# Designing a minibinder for a MarR-type protein

The target is an HTH marR-type domain-containing protein from Bacillaceae.

Target sequence: MFNPKEMEWLERVQEKTILFKRKVSLLVKENLEPLGITPFQLQILWLLGKDGEMGTTQLAEKLKVKPSAVTMGTNQLHKRGWLNRIHLESDRRQIRITLTAEGERLLMKAKGTHNQLASELFSCFDEKELADFFCLVDKLEQNTFVK

Starting binder sequence: ESKKLAFALGKFVIALLGNGSPEEELEEPFRELVKVIEESTGKEKSDEDKDRLYEMALRIYRQ

Modelled complex:
């Protein structure tokens, strides 16, 4: 059980963690805005680029969302010419989705903005500060209190 | 040297917290970050420890 000063530190860590998570999410969203896509739409493009042609049900399962969310996300990408929709002749209820050439170029641009952000996100730390940070993380990892 | 570690950390954090990467894209930046840390510190982690840490990362991603 923590004493009052340790409880103050725990609350500060929780607050900073939440704020940092929100900052990272906002930076990604802002980096994608000029490309005309949301972070969720980027996840769709990314899976299609990695795994190739997929159905909406497969996308929904991989993204852990309802199929309606995938339909909404892909409608805008389709209208902009970034993906194709193909109805299977054997079952016209089944839609297969693939990237267009423009969709692949957009995906590569989006990955580039992620790489740029990655190079900048921790640039405020010098080598010693990064080493000290990971040393402190190692101490926390070895703490039996944290399972 | 410091750029390599900062970049690996940045890629992992963006994959973990950024909401633009699918879940299966988390493992590669995680493994790379661990590798870069091992090279920087000279301390090698067991495969069991790496797997446990990755499972913790997945729990964070899924929140």
């Amino acid at each position: 059980m923590f004493n009052p000063k340790e409880m103050e530190w725990l609350e500060r860590v929780q607050e900073k963690t939440i704020l940092f998570k929100r900052k990272v999410s906002l930076l990604v969203k802002e980096n994608l805005e000029p490309l005309g896509i949301t972070p969720f739409q980027l996840q769709i493009l990314w899976l299609l680029g990695k795994d190739g042609e997929m159905g909406t049900t497969q996308l929904a399962e991989k993204l852990k969302v309802k199929p309606s969310a995938v339909t909404m996300g892909t409608n805008q990408l389709h209208k902009r010419g970034w993906l194709n929709r193909i109805h299977l002749e054997s079952d016209r209820r089944q839609i297969r989705i693939t990237l267009t050439a423009e969709g692949e170029r957009l995906l590569m641009k989006a990955k580039g903005t992620h790489n740029q952000l990655a190079s900048e996100l921790f640039s405020c730390f010098d080598e010693k500060e990064l080493a000290d940070f990971f040393c402190l993380v190692d101490k926390l990892e070895q703490n039996t209190f944290v399972k | 040297e410091s750029k390599k570690l900062a970049f690996a950390l940045g890629k992992f954090v963006i994959a973990l917290l950024g909401n633009g990467s699918p879940e299966e894209e988390l493992e590669e930046p995680f493994r790379e970050l661990v590798k870069v840390i091992e090279e920087s510190t000279g301390k090698e982690k067991s495969d069991e420890d790496k797997d446990r840490l990755y499972e913790m990362a997945l729990r964070i991603y899924r929140q």

All structures and outcomes here are computed predictions, not experimental measurements.

## Design 1

Q: Is G20S predicted to make the binder stickier?

A: Yes, stickier. The binder's loop glycine only grazes the target. Serine rests against target P39 and donates or accepts a hydrogen bond with H114, which probably anchors the loop, although binder P22 loses touch with target Q43. This becomes the working design.

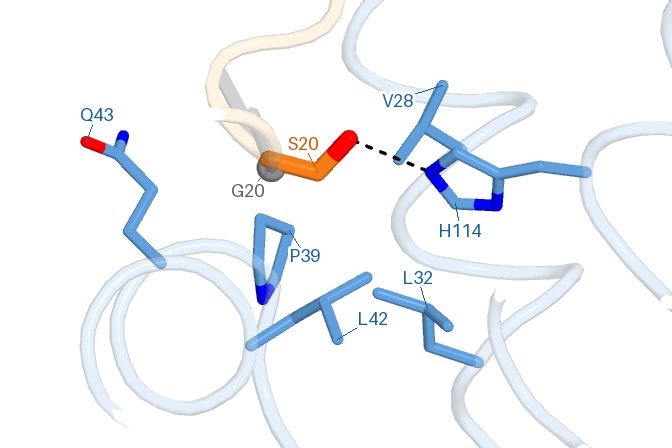
G20S near target P39, L42, Q43 and H114, with the old side chain gray, the new one orange and target residues blue. Only one of the repeated predictions is pictured each time, with dashes for its possible hydrogen bonds; the text follows the consensus of the predictions, so the two can differ.

## Design 2

Q: Should we expect S21P to be a downgrade from the working design?

A: Yes, a large one. Proline keeps serine's contact with target W46, and both its backbone and binder Y61 gain hydrogen bonds to target Q43. However, binder N19 loses its bond to target S25, and binder E24 stops packing against target K50. Proline's rigid backbone may distort the loop.

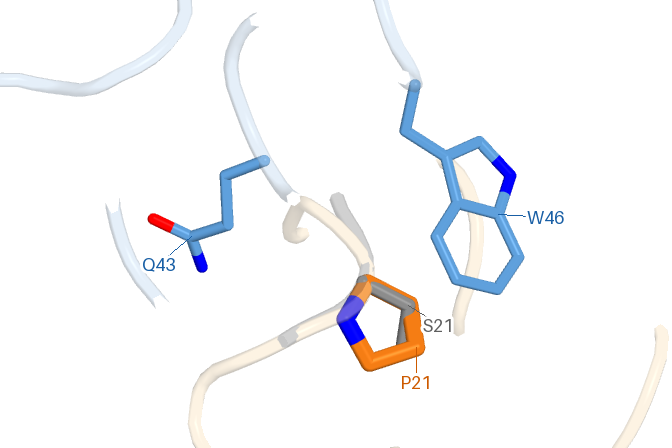
S21P beside target Q43 and W46.

## Design 3

Q: Up, down or flat: where does P22K send predicted binding?

A: Far down. The binder's loop proline lies against target W46 and L47, whereas lysine yields no reliable model of the complex. A flexible, charged chain plausibly suits this greasy patch poorly.

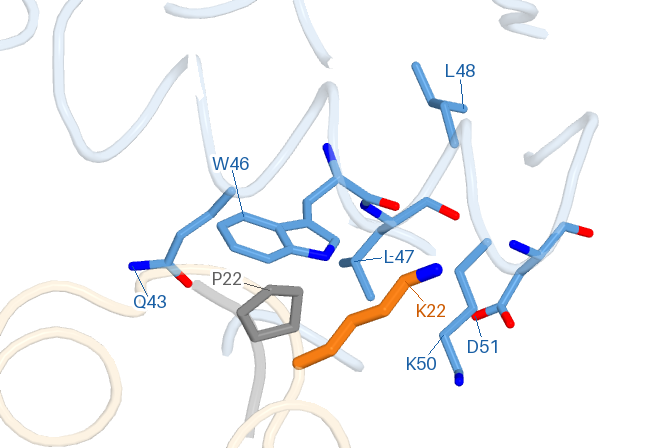
P22K, overlaid on the earlier design's pose, near target Q43, W46, L47 and K50.

## Design 4

Q: True or false: P22N is predicted to cost the binder some binding.

A: True, a great deal, and again no dependable binding mode emerges. Asparagine is small and neutral, so charge alone cannot explain both results. Proline's nonpolar ring, its backbone constraint, or both seem to matter.

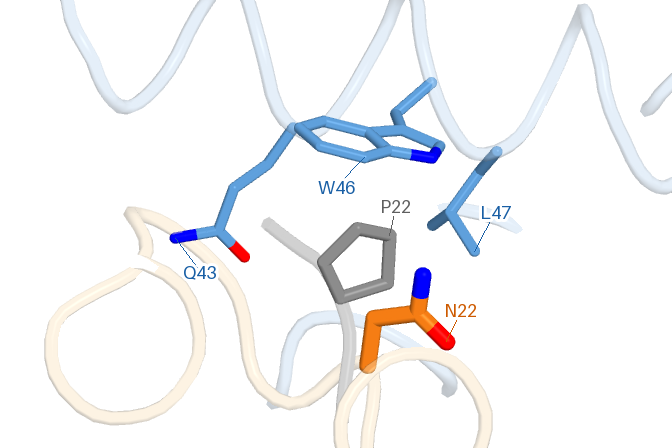
P22N, overlaid on the earlier design's pose, near target Q43, W46 and L47.

## Design 5

Q: If V13I were built, would we expect it to beat the working design?

A: Probably not; they would be about even. On the binder's first helix, both side chains touch target F20, V24, L121 and F122. This hydrophobic pocket apparently accepts an extra carbon without rewarding it. We keep valine.

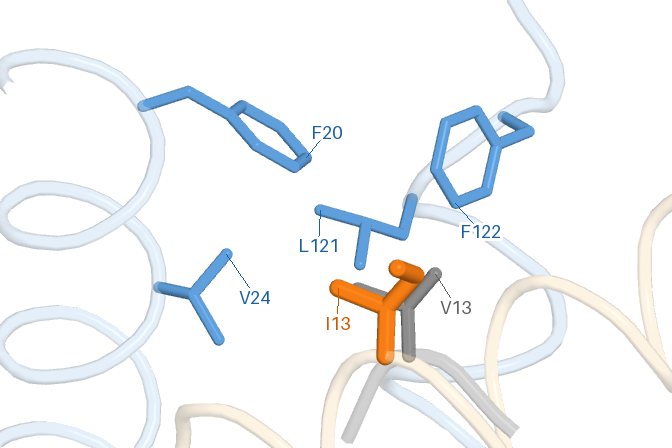
V13I among target F20, V24, L121 and F122.

## Design 6

Q: Does E25Q make the modelled binder stickier?

A: No, about equally sticky. On the binder's second helix, E25 lies against target W46 and forms a salt bridge with K50. Glutamine keeps only the W46 contact, while neighboring contacts shuffle. The salt bridge therefore looks dispensable, though glutamate stays.

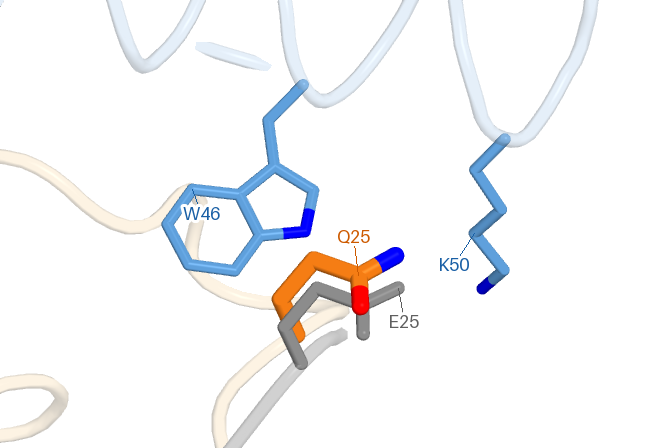
E25Q beside target W46 and K50.

## Design 7

Q: Is E25D a predicted downgrade?

A: Yes, a plain downgrade. Aspartate preserves the salt bridge with target K50 but, being one carbon shorter, no longer reaches W46. The neighboring contacts shift much as with glutamine, which suggests that reaching the tryptophan matters more than pairing the charges.

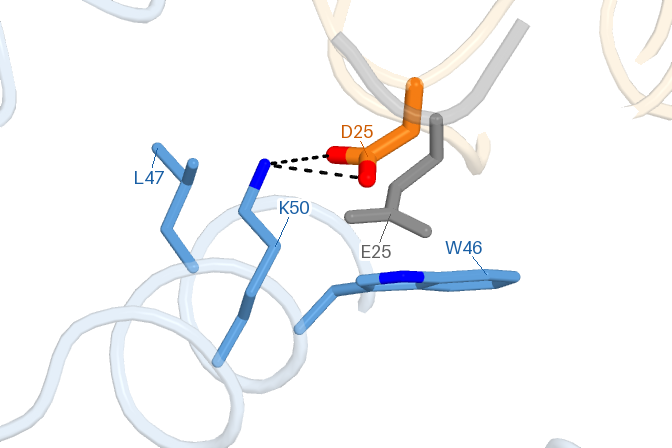
E25D near target W46, L47 and K50.

## Design 8

Q: Does predicted binding go up, down or stay flat with I14W+L53Y?

A: Sharply down, with no trustworthy placement of the binder. In the working design, I14 on the first helix fits against target H114, L117 and A118, and L53 on the third touches target E141. The larger aromatic rings may crowd the interface, but we cannot single out either change.

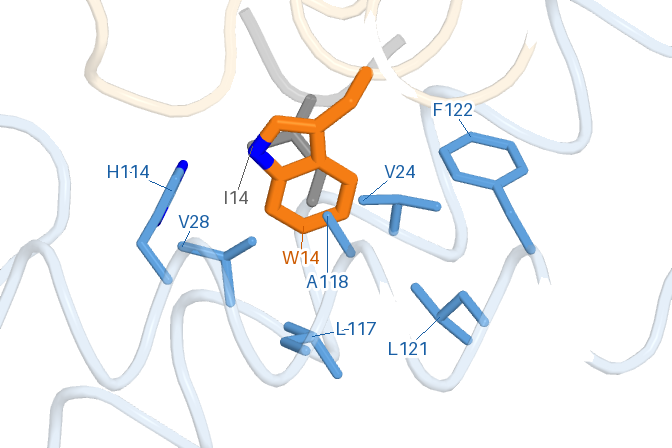
I14W near target V24, H114, L117, A118 and L121.

## Design 9

Q: True or false: we should expect E25R to lose binding.

A: True, and heavily; the complex cannot be modelled with confidence. Glutamate touches target W46 and pairs with K50. Since neutral glutamine is tolerated, the likely trouble is arginine's positive charge beside that lysine, or its extra bulk.

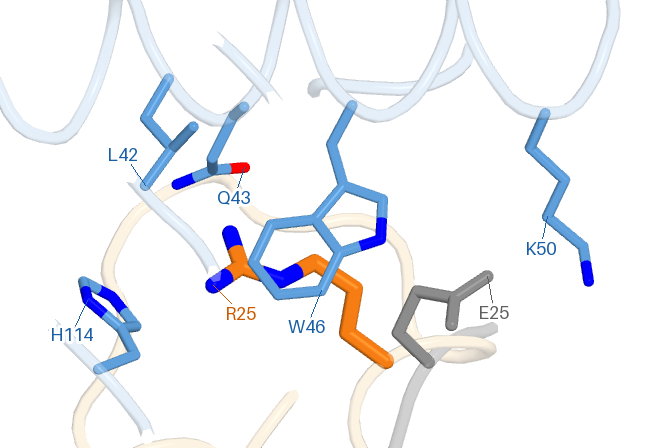
E25R, overlaid on the earlier design's pose, near target Q43, W46 and K50.

## Design 10

Q: Would G18D be expected to outdo the working design?

A: No, it would fall far short, with no convincing bound structure. This binder loop glycine just brushes target V24, S25, V28 and P39. Aspartate may force a charge into a tight, mostly nonpolar space, or disfavor a turn that glycine allows.

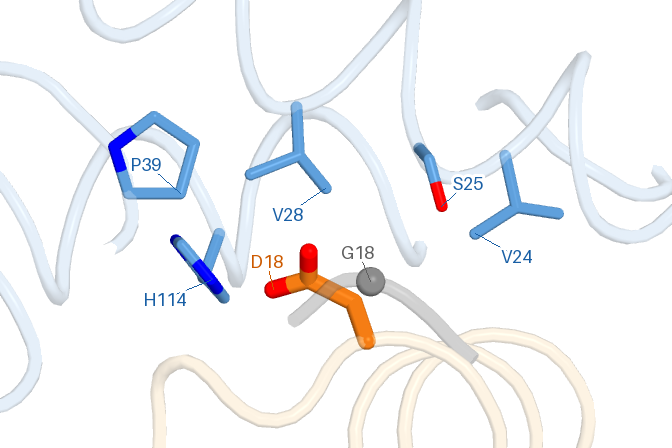
G18D near target V24, S25, V28, P39 and H114.

## Design 11

Q: Is the binder predicted to be stickier with P22L+E25L?

A: No, far less sticky, and its position becomes uncertain. The original pair covers target W46, L47 and K50, and greasier replacements evidently do not suffice. The result fits a need for proline, but either change could be responsible.

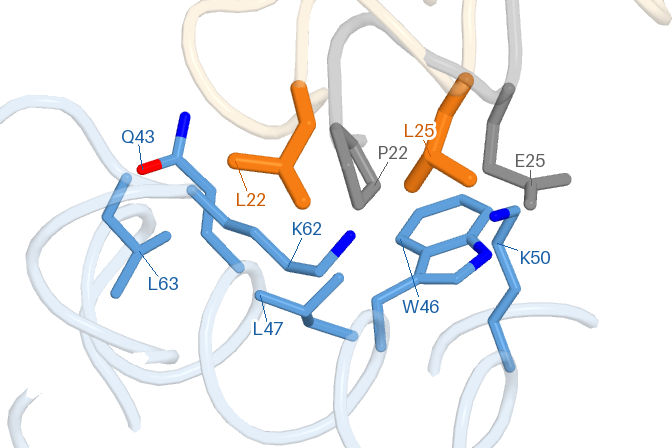
P22L+E25L near target Q43, W46, L47 and K50.

## Design 12

Q: Should I37V count as a downgrade in predicted binding?

A: No, an upgrade. From the binder's second helix, valine touches target F134 just as isoleucine does, so the contacts do not explain the gain. We carry V37 into the working design.

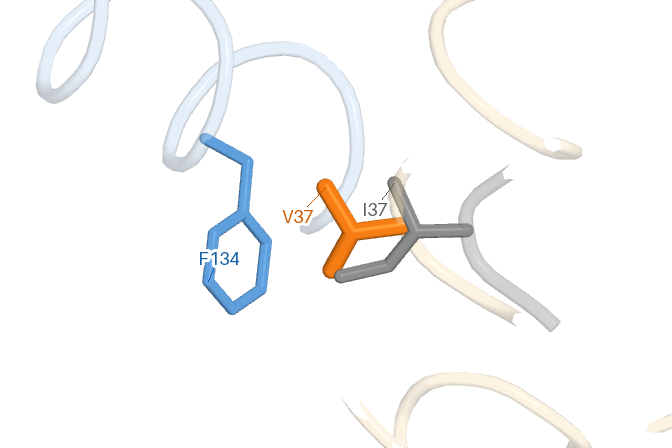
I37V beside target F134.

## Design 13

Q: Up, down or flat: what is the forecast for D49S?

A: Flat. Aspartate, on the binder's third helix, has no lasting contact with the target, while serine forms a hydrogen bond to target E141. That bond may do little more than replace bonds to water. We keep D49.

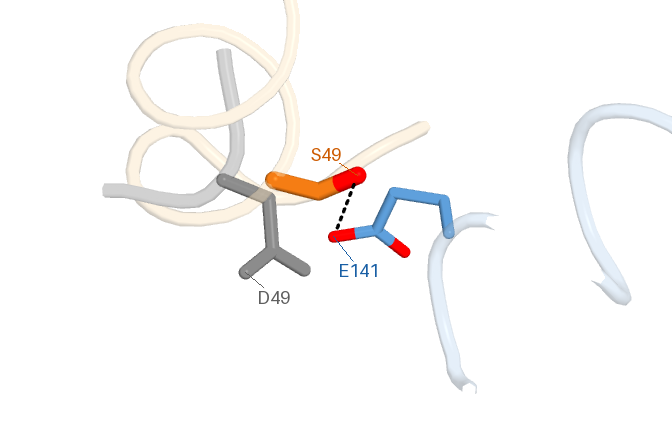
D49S beside target E141.

## Design 14

Q: True or false: S21D weakens computed binding.

A: True, severely, and no credible complex results. The binder's serine sits against target W46. Aspartate may be costly to strip of water there, and it adds negative charge close to the binder's own E23, E24 and E25.

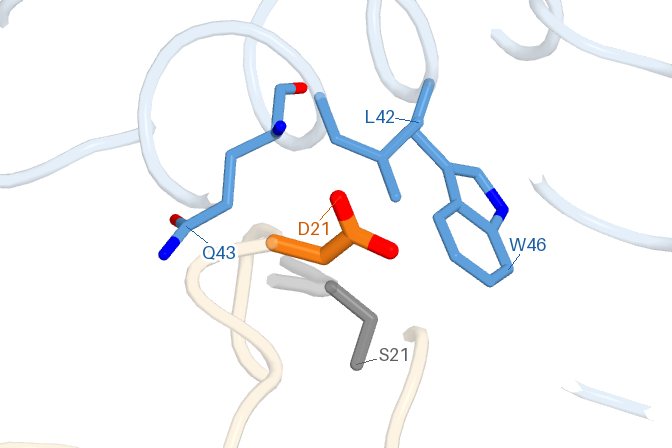
S21D, overlaid on the earlier design's pose, near target L42, Q43 and W46.

## Design 15

Q: If we built N19G+S21V, should we expect it to beat the working design?

A: Most likely, yes. Glycine gives up asparagine's hydrogen bond to target S25 but keeps the backbone bond to Q43, and valine takes over the contact with target W46. Binder S20 and P22 gain contacts with target L42 and Q43, respectively. A freer turn or a more hydrophobic partner for the tryptophan could help, but we cannot separate the two. Both changes join the working design.

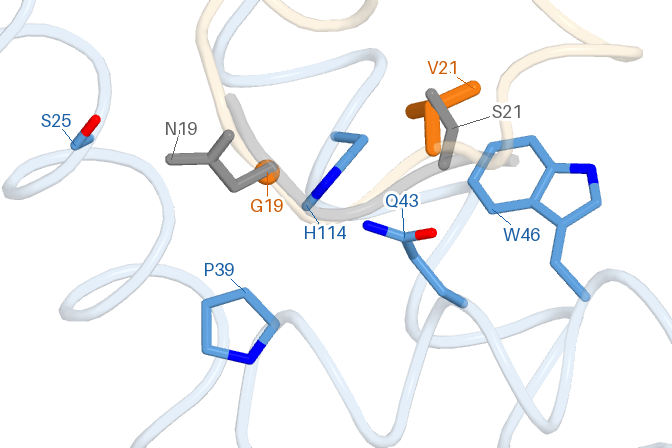
N19G+S21V near target S25, P39, Q43 and W46.

## Design 16

Q: Does K11I+G19Q give a stickier binder in the prediction?

A: No, a less sticky one. On the binder's first helix, isoleucine touches target N115 and A118 but cannot make lysine's hydrogen bond to N115. Glutamine retains the backbone bond to target Q43. Elsewhere, binder T41 leaves target C135, while binder L53 and D49 approach target E141, the aspartate bringing like charges together. Either change may account for the decline, and neither is kept.

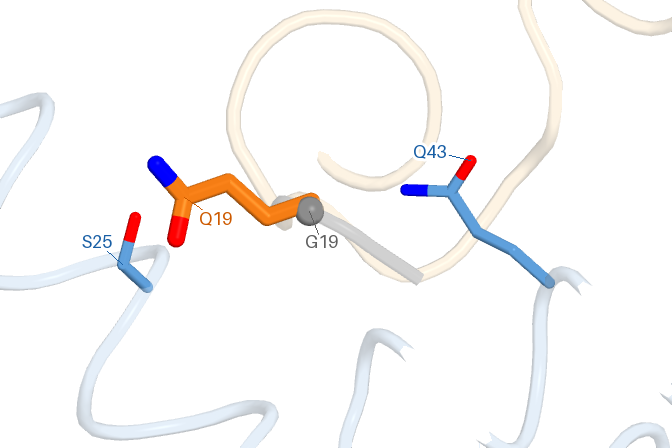
G19Q near target S25 and Q43.

## What this target wants from a binder

The best design carries N19G+G20S+S21V+I37V and is predicted to bind far better than the starting binder, with a confidently modelled interface.

Final binder sequence: ESKKLAFALGKFVIALLGGSVPEEELEEPFRELVKVVEESTGKEKSDEDKDRLYEMALRIYRQ

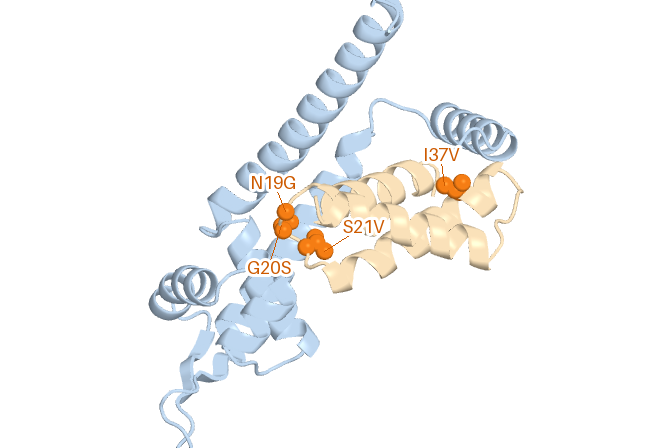
The final complex, with the target pale blue, the binder pale orange and side chains that differ from the start as orange spheres.

The predictions favor a hydrophobic first helix, with binder L5, A6, F7, L9, V13, I14 and L17 covering the target surface around F20, V24, A118, F122 and F134. Valine or isoleucine serves at binder position 13, while valine is preferred at 37, against target F134.

The binder's loop appears especially demanding. The predictions favor glycine at 18, serine at 20 to bond with target H114, the pairing of G19 with V21, and proline at 22 against target W46 and L47. Binder position 25 does best with glutamate or glutamine, both long enough to reach that tryptophan. Modelled salt bridges also link binder E23, E24 and K45 to target K64, K62 and D138/E141, respectively, though these binder positions are never varied.

In the binder, the predictions argue against aspartate at 18, 21 or 25, proline at 21, arginine at 25, and replacing P22. They also disfavor I14W+L53Y and K11I+G19Q as pairs. Overall, they favor compact side chains that preserve the loop's fit, and an added hydrogen bond alone does not guarantee a gain.